Student: The target is a SnoaL-like domain-containing protein from Actinomycetes.

Target sequence: MPRTPQAVFADHGNRLGTGNLDLISQNYTEDAVLITPEGVLRGRQGVKDGIGRLLADLPDADWQLTPQFAGNVLFLQWTATSATHQATDGVDTFVFRDGLISAQTVRYTLTPRTA

Starting nanobody: QVQLQESGGGLVQPGGSLRLSCAASGFTVSDYNMYWVRQAPGEGREWVSVIMRIGGRTYYADSVKGRFTIARDNVKNTLYLLMDSLKSDDTAVYYCAANRFTEEDWTLKWHWGQGTQVTVSS

Backbone model:
């Protein structure tokens, strides 16, 4: 039986914490899309490219998430704080299909943590 | 209270071997993603290896694949890094780190040890 969206998203959080892009991308469908302000990234390779940028922007970050699920759709607000940078305005949408992530949008503003 | 304490660093010649240990208290190592991260002088932190909470799968940075092995001992509550075929560019402070994603408050936070110095030189 397919995992619920909640279970898939919790697994995504744990995989994201590893920083391992292969492991992260395996939680997506082979035809997944990751939509960013800079364009659409397609397939598991597109996911690795986009998530790779996120993790490079916010390495080893502490995260706080506020999810709202509606069926197979998740609206996510988030903040992330690394040693040097933060994002306080993160917003994603996730779409789930057959126990995997099939689509995601992501937008955030990267700001330094200096006073 | 989560605490991590590394040991086992030292001076070793190229081609040599070391085993690093990280004793954990305040949590069980199998309940967390457990990491080795290193930092060479004047450089940023470099991810080395992880053993995952779920499924216990292991992953390695390309620079250490085939030479390093991460392992955990749930009885001793200890994480290990077995380092073989050491090279001079493996010289760094090695940190043990842990995180887990919690569904109760939807957070992911890092816990860090103090580090142990590994020096590879002839």
């Amino acid at each position: 039986m397919p995992r619920t969206p909640q279970a898939v998203f919790a697994d995504h959080g744990n995989r994201l914490g590893t920083g391992n892009l292969d492991l992260i991308s395996q939680n997506y469908t082979e035809d997944a899309v990751l939509i960013t302000p800079e364009g659409v990234l397609r397939g598991r390779q597109g996911v690795k490219d986009g998530i790779g940028r996120l993790l490079a922007d916010l390495p080893d970050a502490d995260w706080q998430l506020t999810p709202q699920f509606a069926g197979n759709v998740l609206f996510l607000q988030w903040t992330a704080t690394s040693a040097t940078h933060q994002a306080t305005d993160g917003v994603d949408t996730f779409v789930f299909r057959d126990g995997l992530i099939s689509a995601q949008t992501v937008r955030y503003t990267l700001t330094p943590r200096t006073a | 209270q989560v605490q991590l304490q590394e040991s086992g660093g030292g001076l070793v010649q190229p081609g040599g071997s070391l085993r690093l240990s990280c004793a954990a208290s305040g949590f069980t190592v199998s309940d967390y993603n457990m990491y080795w991260v290193r930092q060479a002088p004047g450089e940023g932190r470099e991810w080395v290896s992880v053993i995952m909470r779920i499924g216990g799968r292991t992953y390695y940075a390309d620079s250490v694949k085939g030479r390093f092995t991460i392992a955990r001992d749930n009885v001793k509550n200890t994480l290990y890094l077995l380092m073989d075929s050491l090279k001079s560019d493996d010289t760094a402070v090695y940190y043990c780190a842990a995180n887990r994603f919690t569904e109760e408050d939807w957070t992911l936070k890092w816990h860090w040890g103090q580090g142990t110095q590994v020096t590879v030189s002839s």

Tutor: None of these binders has been made or tested, so every structure and outcome is a prediction.

Student: Numbering each chain sequentially, do Phe101 to Glu and Asp105 to Gln, both in CDR3, make the nanobody bind better?

Tutor: No, it is predicted to bind worse. Neither version has a reliable placement on the target, so contacts cannot explain why, and neither mutation can be blamed alone. The start remains our reference, the best design so far.

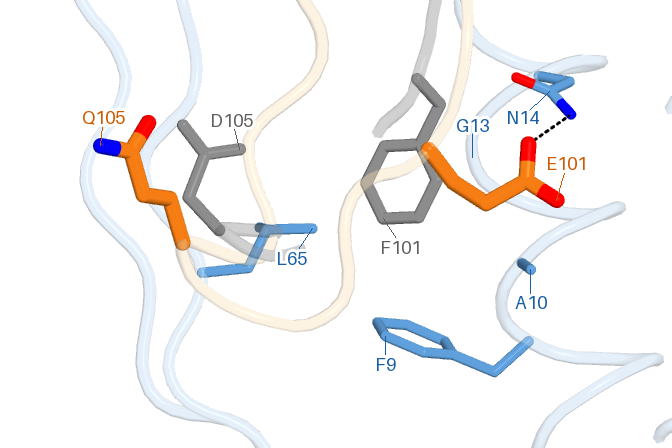
Phe101 to Glu and Asp105 to Gln, with old side chains gray, new ones orange, and target Phe9, Ala10, Gly13, Asn14 and Leu65 blue. Only one of the repeated predictions is pictured each time, with dashes for its possible hydrogen bonds; the description keeps to bonds found in a majority of the models.

Student: With Tyr35 to Asn in CDR1, does the binder still hold on as well?

Tutor: Yes, and even better, by prediction. Asn35 makes no lasting contact with the target, so the cause is unclear. This variant becomes the reference.

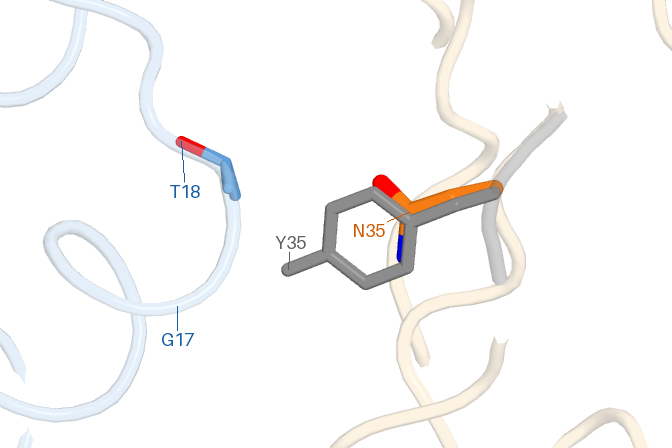
Tyr35 to Asn, with target Gly17 and Thr18.

Student: Is Leu108 to Phe, in CDR3, better, worse or a tie?

Tutor: Far worse, as modelled. Leu108 rests against target Gly17 and Trp63, and its backbone hydrogen bonds to that of Trp63. With Phe, no dependable binding arrangement emerges. The ring may not fit among its present neighbours.

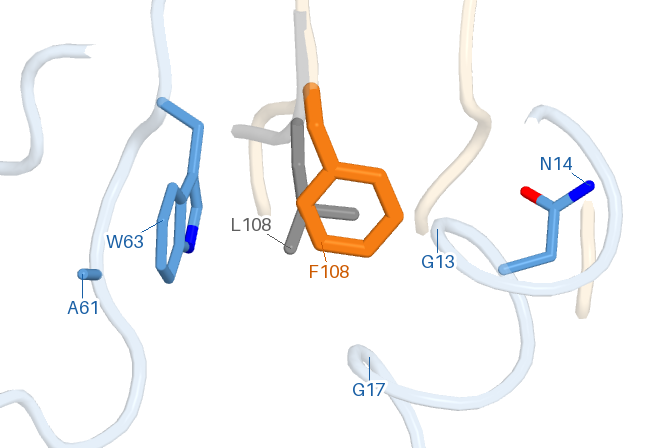
Leu108 to Phe, with target Gly13, Gly17 and Trp63.

Student: Does affinity improve with Val50 to Ser in CDR2 plus Leu108 to Arg?

Tutor: No, predicted affinity drops sharply, and the binder's placement becomes uncertain. Val50 only grazes target Thr18, while Leu108 covers target Gly17 and Trp63. Burying a charge there could be costly, but this trial does not separate the mutations.

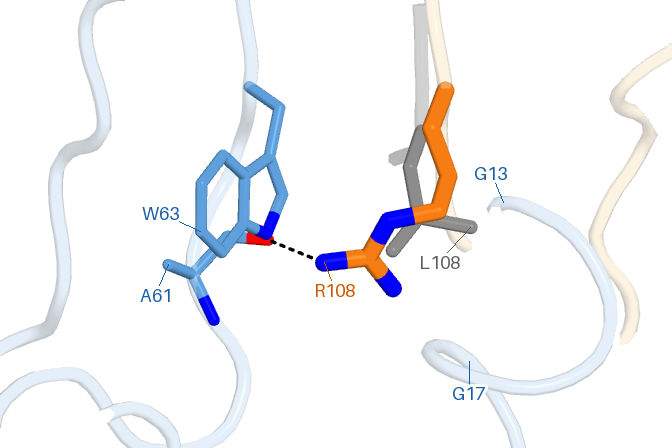
Leu108 to Arg, with target Gly13, Gly17, Ala61 and Trp63.

Student: Would Phe101 to Leu strengthen the grip?

Tutor: No, it weakens the predicted grip. Phe101 lies against target Ala10, Gly13 and Asn14 on a helix and Leu65 on a strand. The Leu variant has no clear docking position, perhaps because the smaller side chain covers that patch poorly.

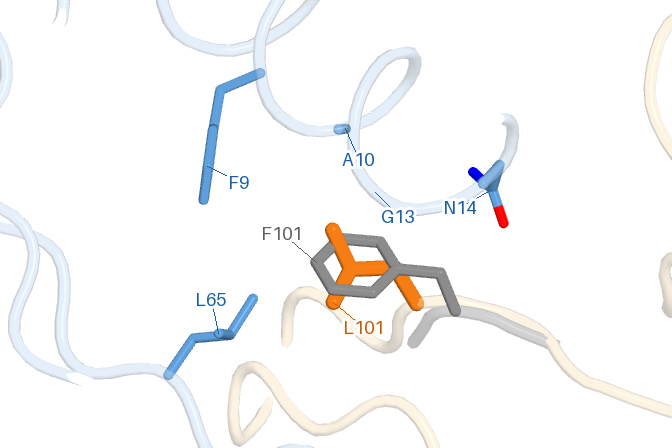
Phe101 to Leu, with target Ala10, Gly13, Asn14 and Leu65.

Student: If a variant with Arg53 to Phe in CDR2 were built, would it beat the reference?

Tutor: Probably not; it is predicted to fall far short. Arg53 only brushes target Asn14, and the variant cannot be placed reliably. So slight a contact does not explain the drop.

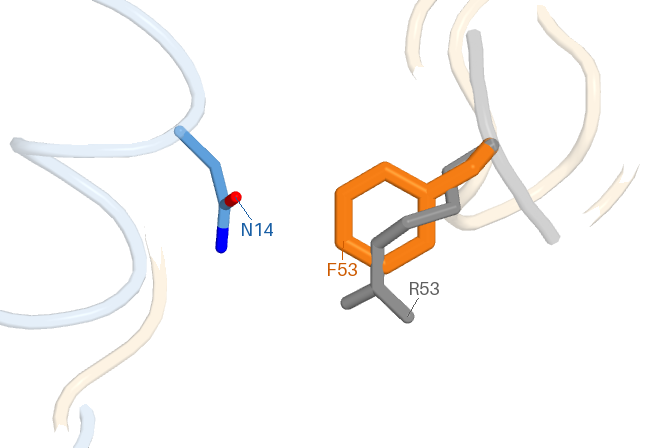
Arg53 to Phe, laid onto the reference's pose, with target Asn14.

Student: Do Leu108 to Phe and Trp110 to Ile, together in CDR3, improve binding?

Tutor: Yes, predicted binding goes up. Phe108 keeps Leu's contacts with target Gly17 and Trp63 and adds Gly13, though the backbone bond to Trp63 goes. Trp110 leans on target Asp60 and bonds through its backbone to Asp62, whereas Ile110 just skims target Gly17.

The binder also shifts. Its Asn33 now packs against and hydrogen bonds to target Asn14, and its Trp47 meets target Thr18, while its Met52, Asn99 and Phe101 give up some contacts. Since Phe108 alone fares badly, the smaller residue at 110 may let the ring settle. Both mutations enter the reference.

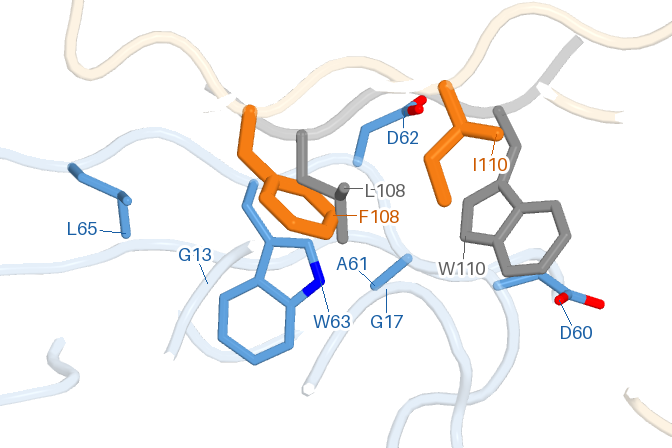
Leu108 to Phe and Trp110 to Ile, with target Gly13, Gly17, Asp60, Asp62 and Trp63.

Student: With Asn35 to Tyr, restoring the starting residue, does it hold on as well?

Tutor: Yes, and it is expected to hold even better. Asn35 hardly reaches target Thr18, but Tyr35 packs against Gly17 and Thr18 and hydrogen bonds to the Gly17 backbone. The earlier preference reverses, possibly because the shifted binder now positions the longer side chain well. Tyr35 is carried forward.

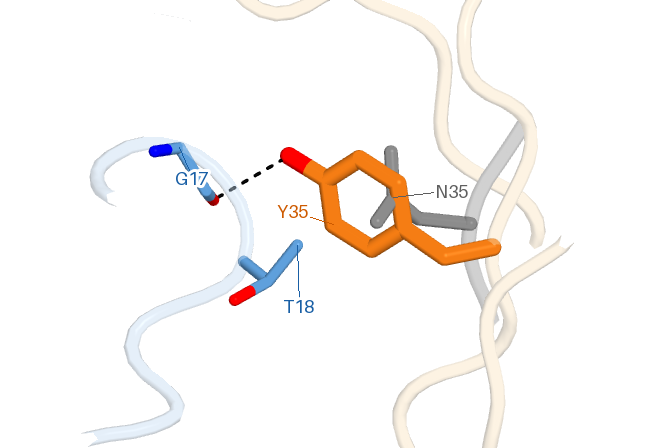
Asn35 to Tyr, with target Gly17 and Thr18.

Student: On this reference, how would you tag Phe101 to Leu: better, worse or tie?

Tutor: Worse, by a large predicted margin. Leu keeps the contacts with target Ala10, Gly13 and Leu65 and the backbone hydrogen bond to Asn14, but loses Phe9. That suggests contact between the aromatic rings matters.

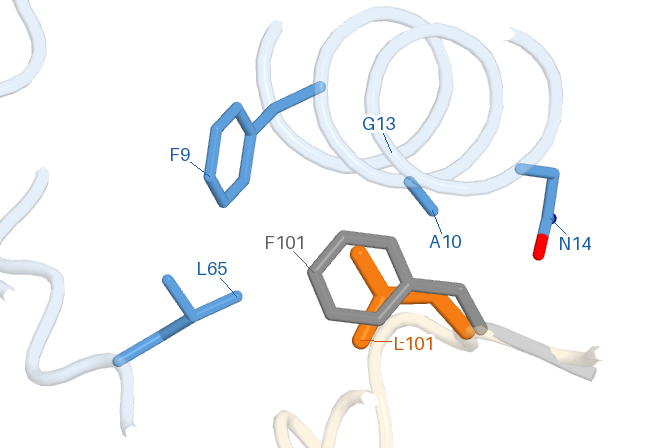
Phe101 to Leu, with target Phe9, Ala10, Gly13 and Leu65.

Student: Do Trp106 to Leu and Phe108 to Tyr, both in CDR3, improve affinity?

Tutor: No, computed affinity drops steeply, with no trustworthy placement left. Trp106 spans target Gln6, Phe9, Ala10, Pro67 and Phe69, and Phe108 covers target Gly13, Gly17 and Trp63. Leu offers less surface and Tyr adds a hydroxyl that may lack a partner. Either could be responsible.

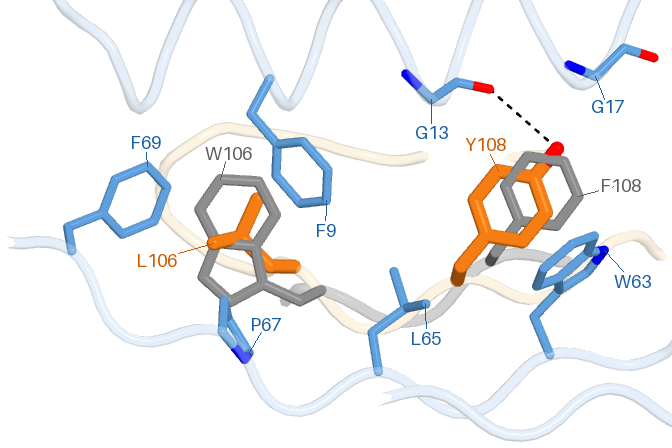
Trp106 to Leu and Phe108 to Tyr, with target Phe9, Gly13, Gly17, Trp63, Pro67 and Phe69.

Student: Would Asn99 to Ser, in CDR3, tighten the grip?

Tutor: No, the modelled grip is much weaker, and the docking becomes uncertain. Asn99 only lightly touches target Gly13, Asn14 and Gly17, which hardly explains this. It might help shape the loop.

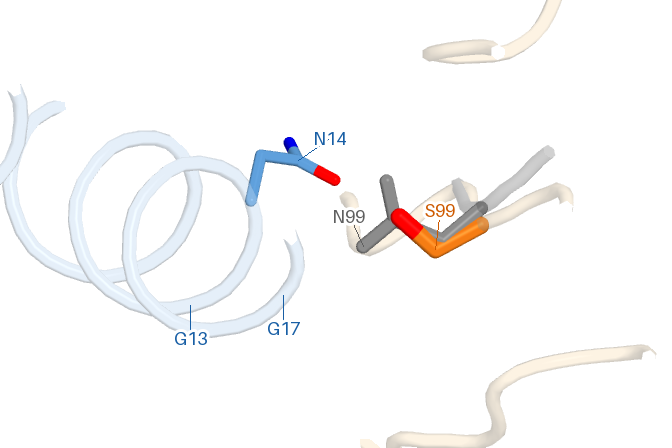
Asn99 to Ser, with target Gly13, Asn14 and Gly17.

Student: If built, would the Ile110 to Arg variant beat the reference?

Tutor: Probably not; it is expected to fall short. Ile110 sits against target Gly17. Arg instead reaches target Asp60 and hydrogen bonds to the backbones of Gly17 and Ala61. However, binder Tyr35 stops packing against Gly17, and binder Phe108 leaves target Gly13. The new polar bonds apparently do not repay that loss.

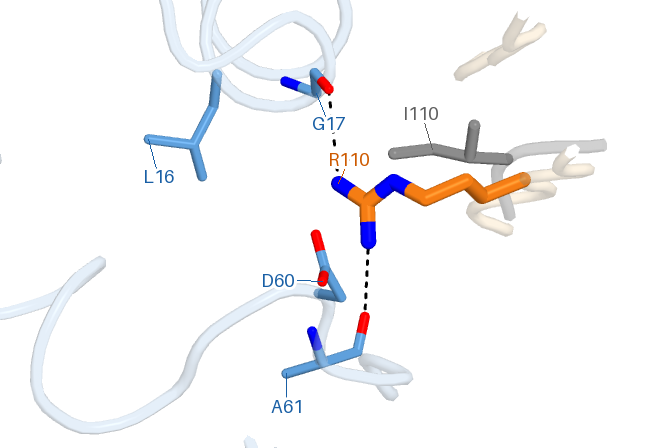
Ile110 to Arg, with target Gly17, Asp60 and Ala61.

Student: Does Phe101 to Arg make it bind better?

Tutor: No, predicted binding is far worse, with no settled position on the target. Phe101 occupies a nonpolar patch of target Phe9, Ala10, Gly13 and Leu65, which probably suits a charged side chain poorly.

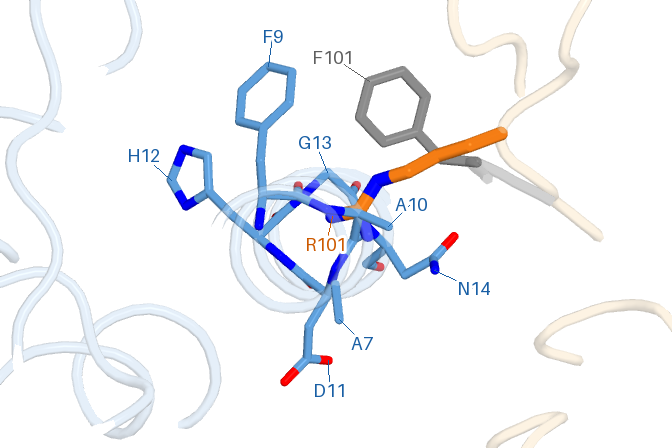
Phe101 to Arg, laid onto the reference's pose, with target Phe9, Ala10, Gly13 and Asn14.

Student: Does the Phe108 to Leu variant hold on as well as the reference?

Tutor: No, it is predicted to hold far less well. Leu keeps target Trp63 but loses Gly13 and Gly17. Glycines leave the helix backbone exposed, and with Ile at binder position 110, a flat ring seems to cover it better.

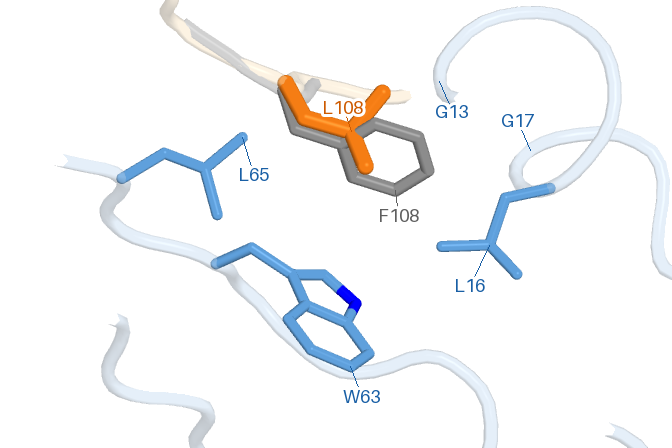
Phe108 to Leu, with target Gly13, Gly17 and Trp63.

Student: Better, worse or tie for Phe101 to Gln?

Tutor: Far worse in the prediction, and without a reliable docking position. Gln is neutral, so avoiding charge is not enough. The patch around target Phe9 and Leu65 appears to want Phe's hydrophobic ring.

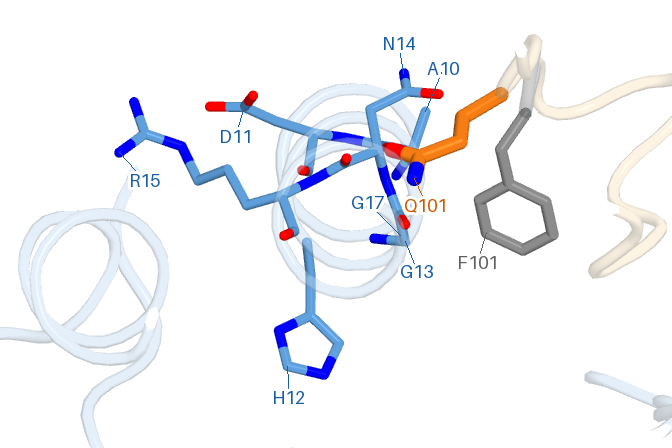
Phe101 to Gln, laid onto the reference's pose, with target Ala10, Gly13 and Asn14.

Student: Does Arg53 to Phe improve the affinity of the present reference?

Tutor: Yes, predicted affinity improves. Arg53 has no steady target partner here, while Phe53 grazes target Asn14, and neighbouring binder Met52 now packs against Asn14. The benefit may be indirect and, given the earlier drop, dependent on the changes at 108 and 110. Phe53 joins the reference.

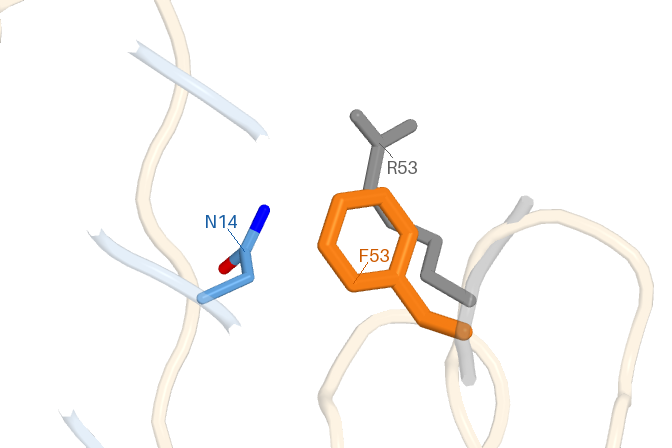
Arg53 to Phe, with target Asn14.

Student: With Phe53 in place, would Phe101 to Leu strengthen the grip?

Tutor: No, it greatly weakens the computed grip. Contact with target Phe9 is lost again. New hydrogen bonds from binder Glu103 and Phe108 to the target backbone, at Ala7 and Trp63 respectively, do not appear to compensate.

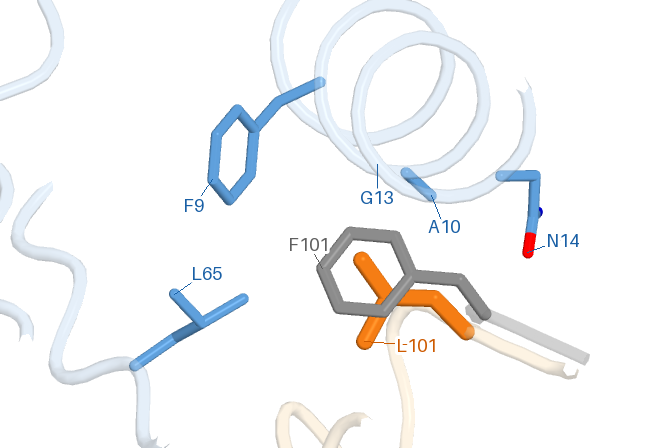
Phe101 to Leu, with target Phe9, Ala10, Gly13 and Leu65.

Student: Would a binder built with Ile110 to Trp beat the reference?

Tutor: Probably not; the prediction puts it far behind. Trp keeps target Gly17, adds Asp60 and bonds through its backbone to Asp62. Despite further gains elsewhere, binder Phe108 loses target Gly13, binder Asn33 stops packing against target Asn14, and binder Trp47 leaves target Asn20. As with Arg, a large residue at 110 seems to unseat Phe108.

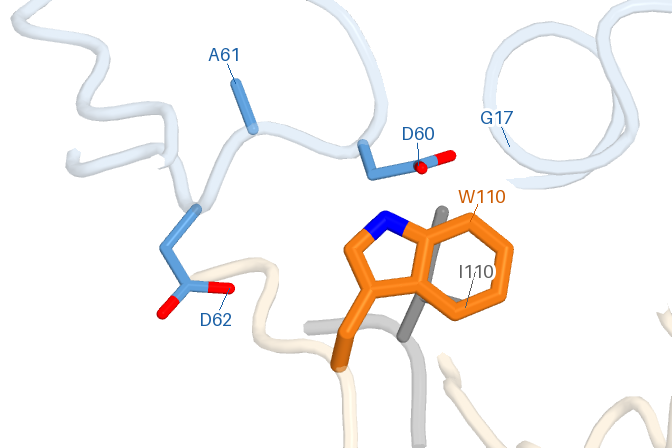
Ile110 to Trp, with target Gly17, Asp60 and Asp62.

Student: Does Phe108 to Arg improve binding?

Tutor: No, it is predicted to bind far worse, and its placement is unresolved. Phe108 lies against target Gly13, Leu16, Gly17 and Trp63, a largely nonpolar surface that probably offers a charge little in return for shedding its water.

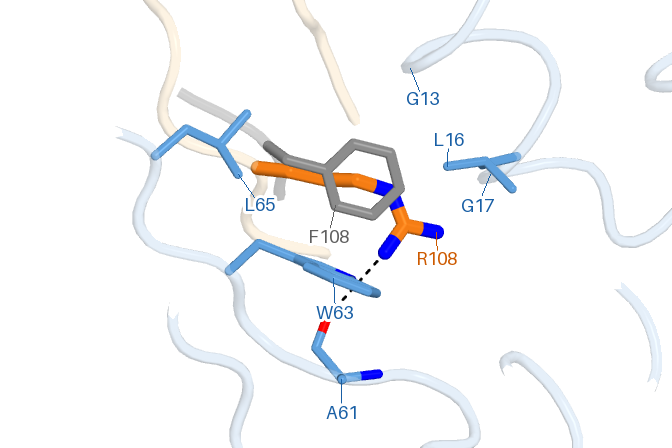
Phe108 to Arg, with target Gly13, Leu16, Gly17 and Trp63.

Student: Which design is best overall?

Tutor: The one carrying Arg53 to Phe, Leu108 to Phe and Trp110 to Ile, with Tyr35 as at the start. Its predicted binding is far better than the starting nanobody's, and its interface is modelled with confidence.

Final sequence: QVQLQESGGGLVQPGGSLRLSCAASGFTVSDYNMYWVRQAPGEGREWVSVIMFIGGRTYYADSVKGRFTIARDNVKNTLYLLMDSLKSDDTAVYYCAANRFTEEDWTFKIHWGQGTQVTVSS

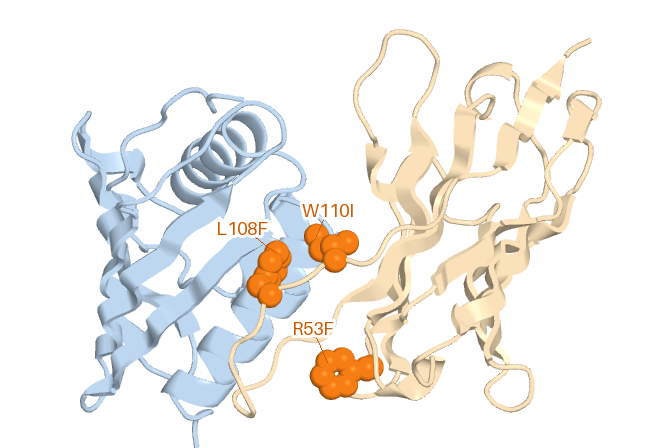
The whole final complex, with the target pale blue, the binder pale orange and side chains that differ from the start as orange spheres.

Student: What does this target want from a binder?

Tutor: The predictions favor CDR3 aromatics covering the target's helix and adjacent strand. That means Phe101 against target Phe9 and Leu65, Phe108 over target Gly13, Gly17 and Trp63, and Trp106 reaching target Pro67 and Phe69, although no trial changes Trp106 alone. Phe108 is favored together with the compact, nonpolar Ile110.

With that pair present, they favor Tyr35 bonding to the target's Gly17 backbone, Phe at 53 and Asn at 99. Binder Asn33 also hydrogen bonds to target Asn14, and framework Arg45 forms a salt bridge with target Asp60, though neither is varied.

They disfavor smaller or polar residues at 101, charge at 108, Ser at 99, and Trp or Arg at 110 alongside Phe108, even when such changes bring new hydrogen bonds.